# An antibody interface with the UPF0235 protein DMD35_15285

The surface this antibody Fv covers on the bacterial UPF0235 protein DMD35_15285 takes in a short strand, the loop before it, two helical stretches and an arginine-rich tail. Every structure here is modelled, and every gain, loss or lack of effect is a computed estimate rather than a measurement.

Target: MRVDVKGTVVRVAVHVQPRASRSEIIGQHGAALKVRLQAPPVEGAANEALVRLLADSLGVPQRSVRVVAGAISRSKMVEVEGTTEDAVRALALPRNVTRRRSDG

Starting design: VH: EVQLVQSGAEVKKPGSSVKVSCKASGYTFINFNIHWVRQAPGQGLEWIGEIDPGDGETNYNQKFKDRATLTVDKSTSTAYMELSSLRSEDTAVYYCAREMRLTGGLVAFLIWGQGTLVTVSS VL: DIQMTQSPSSVSASVGDRVTITCKASQGVDNALAWYQQKPGKSPKLLIYAAGVLQSGVPSRFSDSGSGTDFTLTISSLQPEDFATYFCQQSQSLPETFGGGTKVEIK

Modelled complex:
């Protein structure tokens, strides 16, 4: 997964799957973080859902997360302030854990 | 601001039940499981169980399976933990916690409620 | 159940000391390990998750090392605000379990 760090900002490519029953991070799509979003097919709604999901998942304020490229595309570039490369990579860690059933 | 706000302290007699509430705000309630963890005075943390607020599915620590019931009310973004047949050893602070669920089932508890003291005494 | 054995149960230390706390799992937990700090009368606070990822806002003097069954939390230079109790937690298998805690006290 491609993650770039510059100063206090972490940049990550994201692949979005809209119209999901809930918003969730589901792994990697190539070099990108793959997410499903509970959002209508309205331009601003998908980006708002993505910002909220990433902020909630990383424990940062929503204002720390912004879509910097691909606003109308499934392939987006997102910047996060106040996080680390390791924290962002941990969102899509490959694990074979069977303690829980999949929720989706 | 993300918060979990719990109901107030309770004093209970042995054999009774307690129901603790946990009101969530500042995030999308159905996206993250709510866990319940207790801490007896001067002791460590003990996991009671978890609930998926999206579909109501639960997992319980087998120690509590016969006595604990976890529920949610999606319309109020509130989780509940009920513990029945209380004993003096159930005296503890009860916490709700929101997971940081990552892919592959990894769980850590990022957001915690303030805790609810439940005292069981005769 | 996976049992988490934490040691020492307490440590007396001075500001500026390096403090090391160990956590041993009865079975392999992969990278499904987290560390928490708890001050008296307060809820636990997440410090580290995924066996080494520092939570946002946690000072860099906190680190962990290890994998599988043996894990170590290190505070490289103890500060006055670090006097607290520390717990490890595994999430590899249900039930989720915690170490017994390590109380870090002023010497």
């Amino acid at each position: 997964m491609r993650v770039d760090v510059k100063g206090t900002v972490v940049r990550v490519a994201v692949h979005v799957q809209p119209r999901a029953s809930r918003s969730e991070i589901i792994g990697q799509h190539g070099a990108a973080l793959k997410v499903r979003l509970q959002a209508p097919p309205v331009e601003g709604a998908a980006n708002e859902a993505l910002v909220r999901l990433l902020a909630d998942s990383l424990g940062v304020p929503q204002r720390s997360v912004r879509v910097v490229a691909g606003a109308i595309s499934r392939s987006k570039m997102v910047e996060v302030e106040g996080t680390t490369e390791d924290a962002v990579r941990a969102l899509a860690l490959p694990r074979n854990v069977t303690r829980r059933r999949s929720d989706g | 601001e993300v918060q979990l706000v719990q109901s107030g302290a309770e004093v209970k007699k042995p054999g009774s039940s307690v129901k603790v509430s946990c009101k969530a705000s500042g995030y999308t309630f159905i996206n993250f499981n709510i866990h319940w963890v207790r801490q007896a005075p001067g002791q460590g943390l003990e996991w009671i169980g978890e609930i998926d607020p999206g579909d109501g599915e639960t997992n319980y620590n087998q120690k509590f399976k016969d006595r604990a019931t976890l529920t949610v009310d999606k319309s109020t973004s509130t989780a509940y933990m009920e513990l029945s047949s209380l004993r003096s050893e159930d005296t503890a602070v009860y916490y709700c916690a929101r997971e940081m669920r990552l892919t592959g089932g990894l769980v850590a508890f990022l957001i915690w409620g303030q805790g609810t003291l439940v005292t069981v005494s005769s | 159940d996976i049992q988490m054995t934490q040691s020492p149960s307490s440590v007396s230390a001075s500001v500026g000391d390096r403090v090391t706390i160990t956590c041993k799992a009865s079975q392999g937990v992969d990278n499904a390990l987290a560390w928490y700090q708890q001050k008296p009368g307060k809820s636990p606070k997440l410090l580290i998750y995924a066996a080494g990822v520092l939570q946002s806002g946690v000072p860099s003097r906190f680190s962990d090392s290890g994998s599988g069954t043996d894990f170590t939390l290190t505070i490289s230079s103890l500060q006055p605000e670090d006097f607290a109790t520390y717990f490890c937690q595994q999430s590899q298998s249900l039930p989720e379990t915690f170490g017994g805690g390590t109380k870090v006290e002023i010497k």

Binder residues are marked heavy or light, and unmarked residues belong to the target. Numbering is sequential along each chain. Each variant is built on and compared with the working design, the best so far.

## The rim and the loop contacts

Problem. Heavy E57, in CDR-H2, has no lasting contact with the target. What does heavy E57K do?

Solution. Predicted affinity rises, and the mutation joins the working design. The lysine finds no steady partner either, so contacts do not explain the gain.

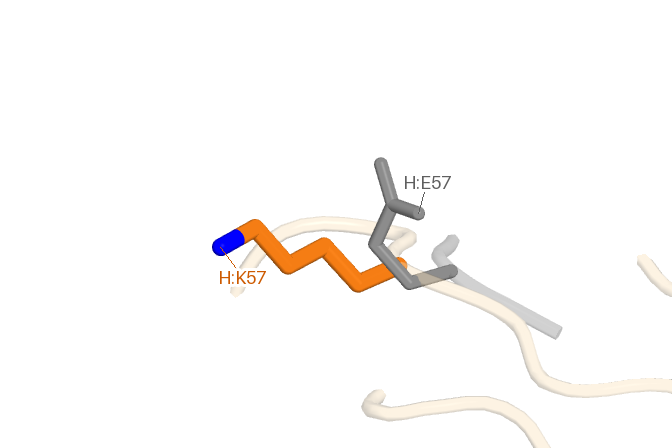
Heavy E57K, old side chain gray and new orange; target residues, blue in other close-ups, are too distant to draw. Throughout, dashed lines are the polar contacts of just the one model drawn; only those that persist from model to model count as bonds in the text.

Problem. Heavy I30 lies against R22 and hydrogen-bonds to it through its backbone, while heavy G104 grazes L93, R95, N96 and V97. How does heavy I30T/G104I fare?

Solution. It ranks far lower and is dropped. No reliable pose emerges. Lost packing at R22 or crowding beside the tail could be responsible.

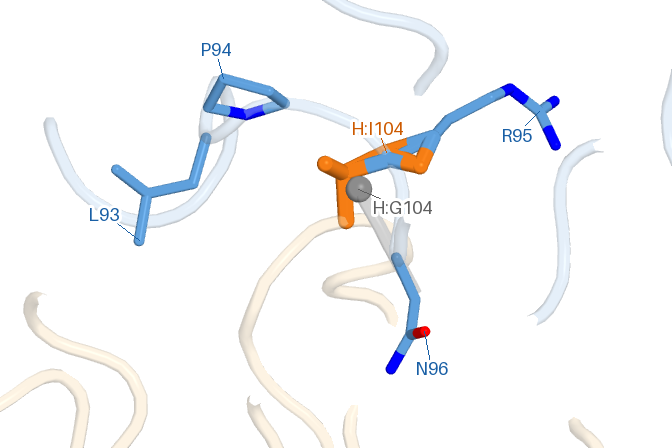
Heavy G104I beside target L93, P94, R95 and N96.

Problem. Heavy N31 rests on S23 and hydrogen-bonds to its backbone, and light Q92 leans on V97. What follows from heavy N31Y with light Q92F?

Solution. Predicted affinity falls steeply, so neither is kept. The binder cannot be placed with confidence. Both mutations trade an amide for a bulky ring, and either might fit poorly.

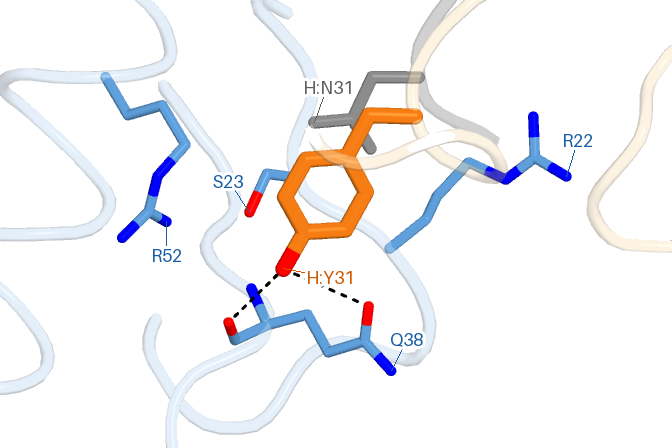
Heavy N31Y with target R22, S23, Q38 and R52.

Problem. Light Y49, in the framework, brushes A87 and A90, and light V53 sits against D86 and A87. What about light Y49W/V53L?

Solution. The pair is far inferior by the score and is discarded. The pose becomes uncertain, perhaps because this helix leaves too little room to enlarge both side chains.

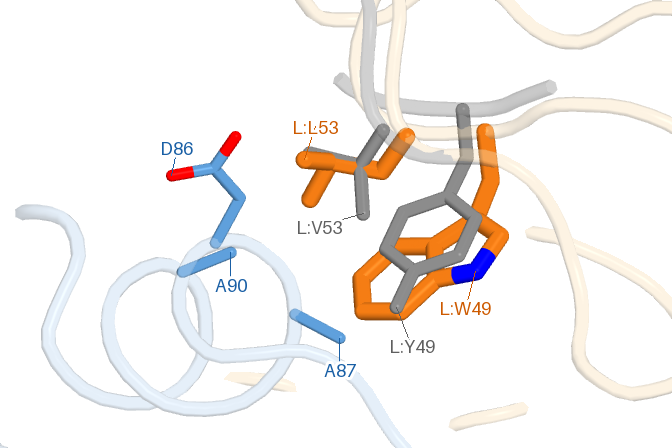
Light Y49W/V53L facing target D86, A87 and A90.

## CDR-H3 and its neighbours

Problem. Heavy R101 forms a salt bridge with E24 but lies near the like-charged R22. Light N31 hydrogen-bonds to N96. What happens with heavy R101G and light N31P?

Solution. They are expected to enhance affinity greatly, and both are carried forward. The glycine just reaches I25, and the proline packs against L93. Heavy N33 gains a hydrogen bond to R22, and heavy T103 now meets A92. Relieved repulsion and new packing may outweigh the lost polar bonds, though neither mutation can be credited alone.

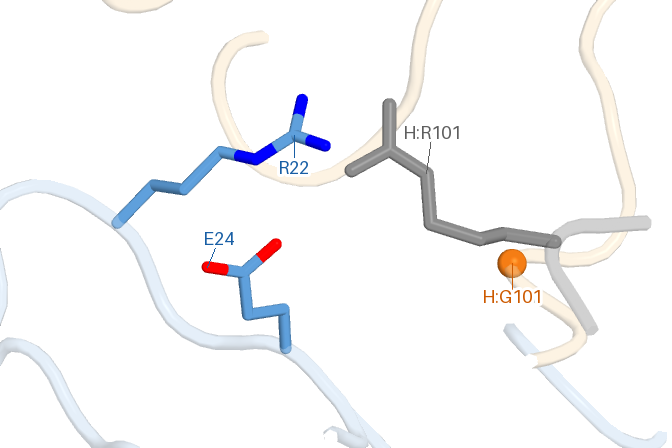
Heavy R101G near target R22 and E24.

Problem. Heavy T103 nestles against I25, I26 and A92 and hydrogen-bonds to the backbones of L91 and L93. How does heavy T103L compare?

Solution. It ranks much lower, and threonine stays. Leucine retains only the packing against I25 and I26, and heavy I30 loses its backbone bond to R22. The larger side chain probably holds the loop away from the target backbone.

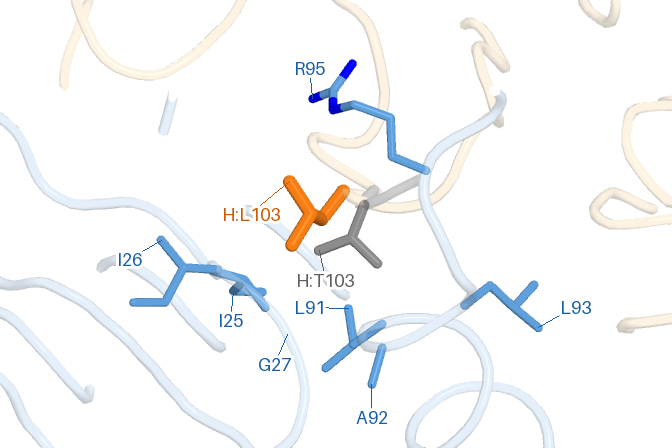
Heavy T103L among target I25, I26, L91, A92 and L93.

Problem. Heavy N33 hydrogen-bonds to R22. What is the effect of heavy N33D?

Solution. Predicted affinity is about the same, and the working design stands. Aspartate makes a salt bridge with R22, while heavy G105 loses its backbone bond to R99. That loss, or the cost of stripping water from a charge, may cancel the benefit.

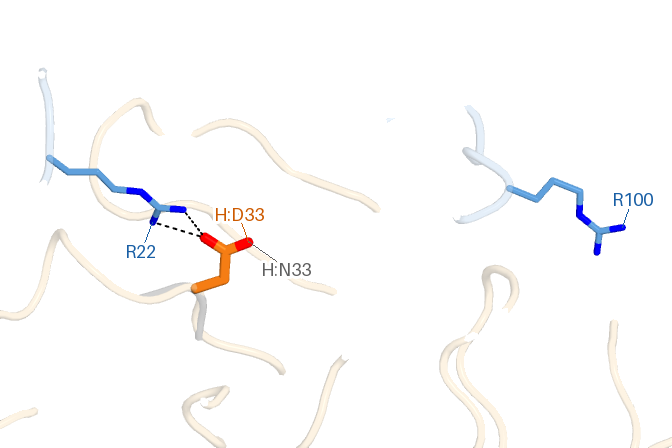
Heavy N33D with target R22 and R100.

Problem. Heavy G104 now shares a backbone hydrogen bond with N96. Where does heavy G104N rank?

Solution. It ranks about level and is not adopted. Asparagine bonds to the L93 backbone and lies against R95, but the bonds from heavy T103 to L93 and heavy G105 to R99 disappear. This looks like an even trade.

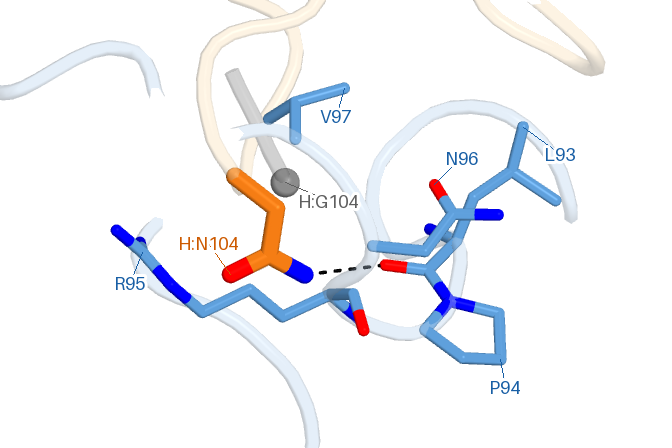
Heavy G104N along target L93 to V97.

Problem. Heavy N31, in CDR-H1, touches S23 and bonds to its backbone. What does heavy N31Y do alone?

Solution. It is expected to reduce affinity sharply and is rejected. No dependable pose is found. Tyrosine probably cannot reproduce the compact amide's fit at S23, which could also account for the earlier result with light Q92F.

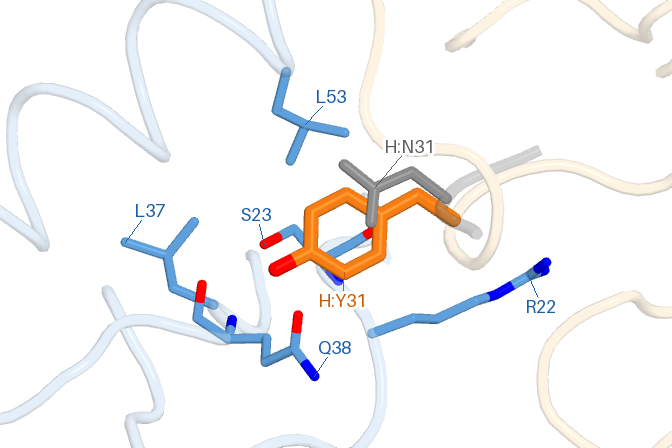
Heavy N31Y laid onto the earlier design's pose, near target R22, S23, L37, Q38 and L53.

Problem. Heavy T103 contacts I25, I26 and A92 and bonds to L91 and L93, while heavy L106 only skims L93. What comes of heavy T103A/L106I?

Solution. The variant is far superior by the score and becomes the working design. Alanine keeps the packing and bonds to L91 backbone to backbone, and isoleucine settles against L93 and R95. Heavy G104 gains a backbone bond to R95, although the bonds from heavy G105 to R99 and light S56 to G82 are lost. A closer nonpolar fit is the likely reason, with each mutation's share unknown.

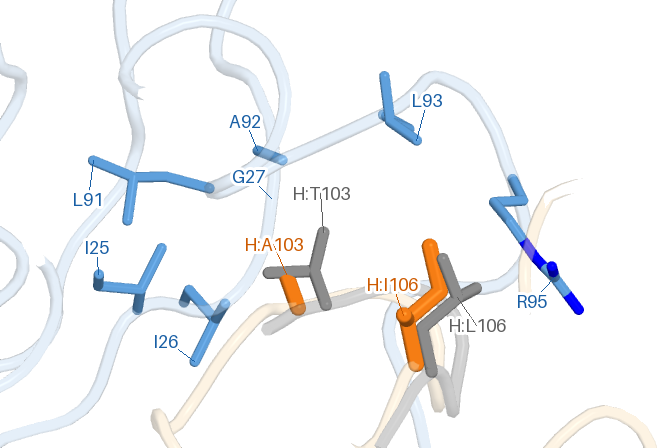
Heavy T103A/L106I with target I25, I26, L91, A92, L93 and R95.

## The arginine-rich tail

Problem. Heavy I106 lies against L93 and R95, and light L94 against target R101. What do heavy I106D and light L94W bring?

Solution. Predicted affinity falls a long way, and both are dropped. Aspartate forms a salt bridge with R99, and tryptophan has no stable contact. Light P31 and light Q92 both lose their hold on R95. The new ion pair apparently cannot replace the packing along the tail.

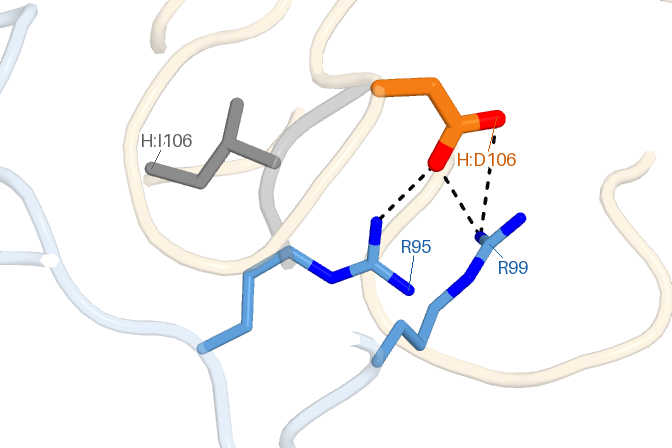
Heavy I106D near target R95 and R99, with the old binder laid onto the new pose.

Problem. Heavy N59 rests on target R101, and light Q55 grazes L58. How does heavy N59W with light Q55S fare?

Solution. The ranking hardly moves, so neither is kept. Tryptophan packs against R100 instead, and serine makes no lasting contact. One arginine may simply substitute for its neighbour.

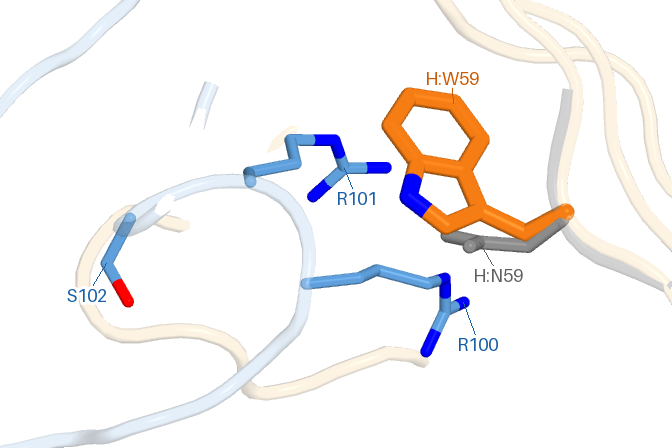
Heavy N59W beside target R100, R101 and S102.

## Around R22 and L91

Problem. Heavy I30 packs against and bonds to R22. Heavy A103 contacts I25, I26 and A92 and bonds to L91. What does heavy I30T/A103S do?

Solution. It ranks far lower and is set aside. Threonine only brushes R22 and Q38. Serine adds bonds to the L91 and L93 backbones but leaves A92. The tail contacts rearrange: heavy G105 and heavy V107 engage R99 and light S91 bonds to N96, while heavy G104 and heavy I106 lose contacts with R95, and light P31 with L93. Added hydrogen bonds seem not to repay lost packing, though either mutation could be responsible.

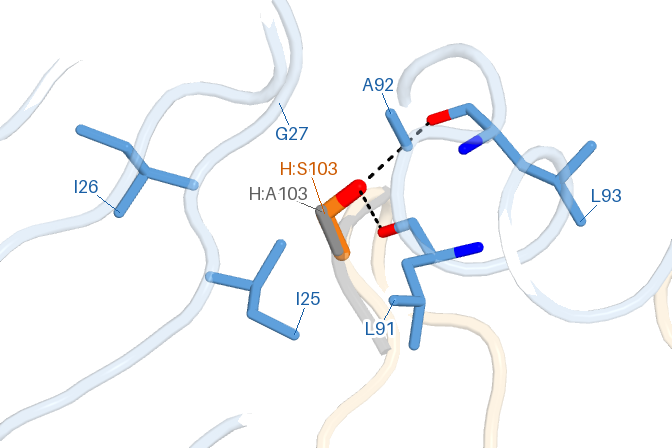
Heavy A103S among target I25, I26, G27, L91, A92 and L93.

Problem. Heavy I30 holds R22, and heavy L102 leans on L91. What about heavy I30L/L102Q?

Solution. This pair is expected to reduce affinity and is not retained. The new leucine scarcely reaches R22 and Q38, and glutamine swaps L91 packing for a bond to the A90 backbone. As threonine also loosened the R22 contact, isoleucine's shape may matter, but neither replacement is tested alone.

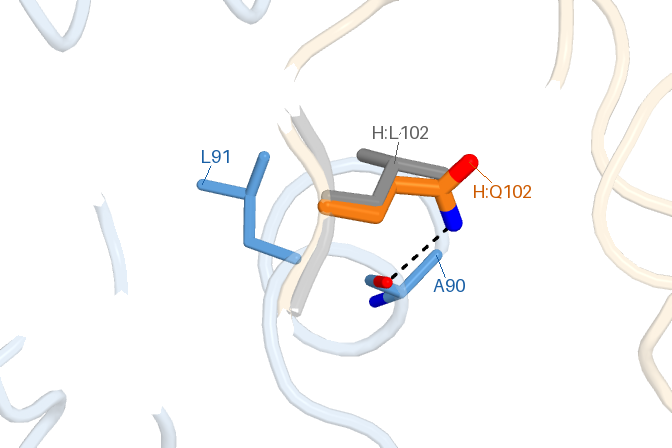
Heavy L102Q next to target A90 and L91.

Problem. Heavy D52 lies against R22 and forms a salt bridge with it. What follows from heavy D52R?

Solution. Predicted affinity is essentially unchanged, and aspartate stays. Arginine still packs against R22 despite their like charges, suggesting that this salt bridge contributes little overall.

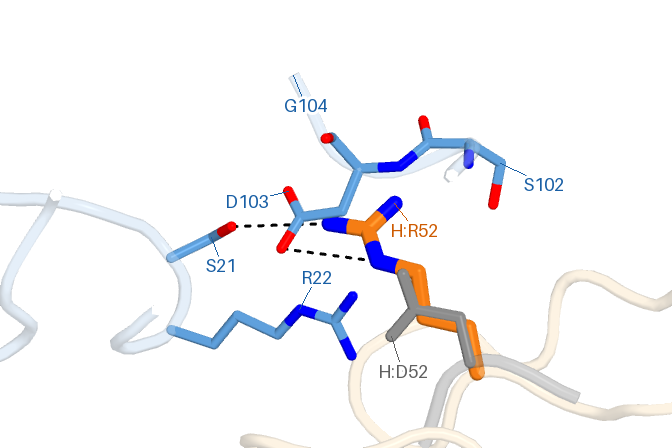
Heavy D52R with target S21, R22, S102, D103 and G104.

Problem. Heavy Y27 makes glancing contact with D56, and heavy L102 sits on L91. How does heavy Y27K/L102F compare?

Solution. It is much inferior by the score and is discarded. The complex has no trustworthy pose. Phenylalanine may crowd the helix, or losing tyrosine may unsettle CDR-H1.

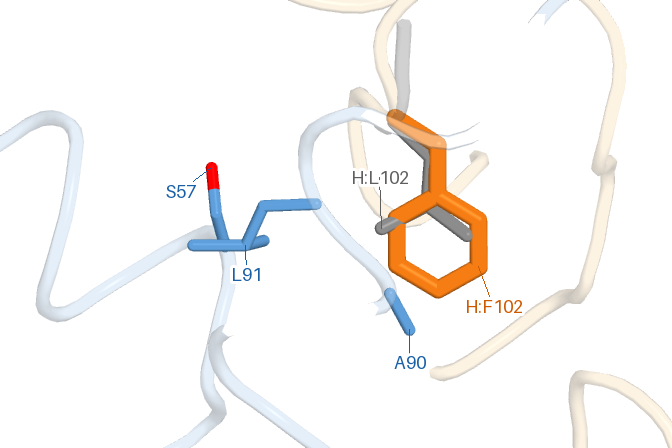
Heavy L102F near target S57, A90 and L91.

## The flanks of the site

Problem. Heavy N59 and light L94 both rest against target R101. What happens with heavy N59Q and light L94W?

Solution. The variant ranks about equally, leaving the working design in place. Glutamine has no steady contact, while tryptophan lies along target R100 and R101. Its tolerance here points to heavy I106D as the likelier cause of the earlier fall.

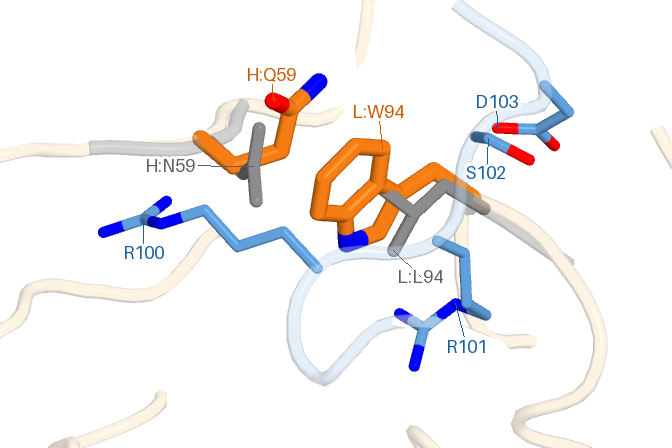
Light L94W and heavy N59Q with target R100, R101, S102 and D103.

Problem. Light Y49 skims A87 and A90, and light S93 has no persistent partner. What does light Y49I/S93K do?

Solution. Predicted affinity falls, and neither is kept. Isoleucine just touches A90, and lysine makes no steady contact. These small differences leave the result unexplained.

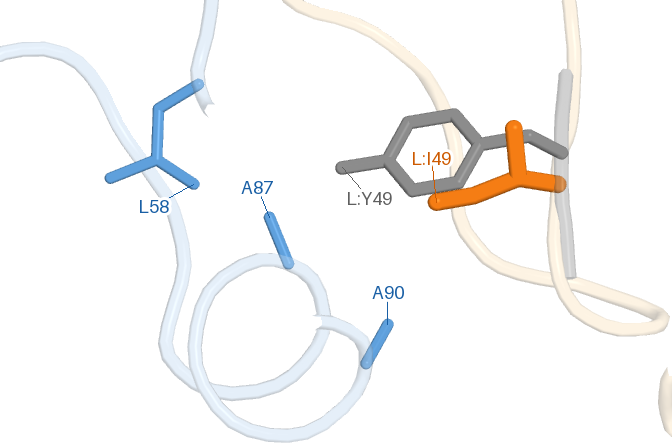
Light Y49I beside target L58, A87 and A90.

## The whole interface

The best design overall carries heavy E57K/R101G/T103A/L106I and light N31P. It ranks far higher than the start, and its interface is predicted with confidence.

Final design: VH: EVQLVQSGAEVKKPGSSVKVSCKASGYTFINFNIHWVRQAPGQGLEWIGEIDPGDGKTNYNQKFKDRATLTVDKSTSTAYMELSSLRSEDTAVYYCAREMGLAGGIVAFLIWGQGTLVTVSS VL: DIQMTQSPSSVSASVGDRVTITCKASQGVDPALAWYQQKPGKSPKLLIYAAGVLQSGVPSRFSDSGSGTDFTLTISSLQPEDFATYFCQQSQSLPETFGGGTKVEIK

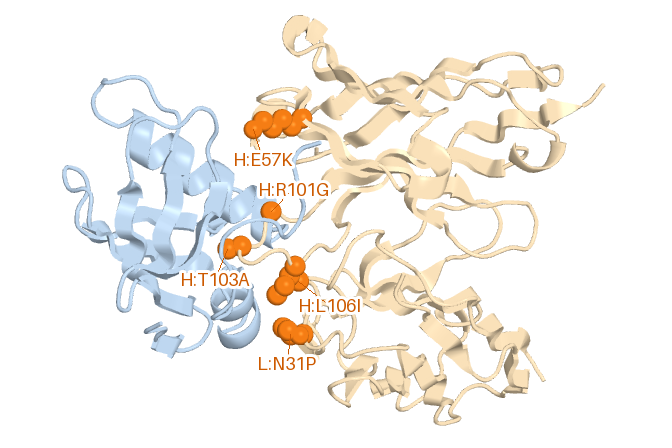
The final complex, target pale blue and binder pale orange, with side chains that differ from the start as orange spheres.

The predictions favor a compact, largely nonpolar CDR-H3: glycine at heavy 101, leucine at heavy 102 against L91, alanine at heavy 103 against I25, I26 and A92, and isoleucine at heavy 106 against L93 and R95, joined there by light P31. In CDR-H1 they favor heavy I30 on R22 and the small amide of heavy N31 at S23. Heavy F32 and light V53 supply nonpolar contacts with the helices. Many of these preferences rest on paired mutations.

They disfavor bulk at heavy 31 and 103 and, less certainly, a negative charge at heavy 106 or joint enlargement of light 49 and 53. Although the site is rich in arginine, no variant with an added salt bridge ranks higher. The predictions favor close packing and backbone contact over charge matching.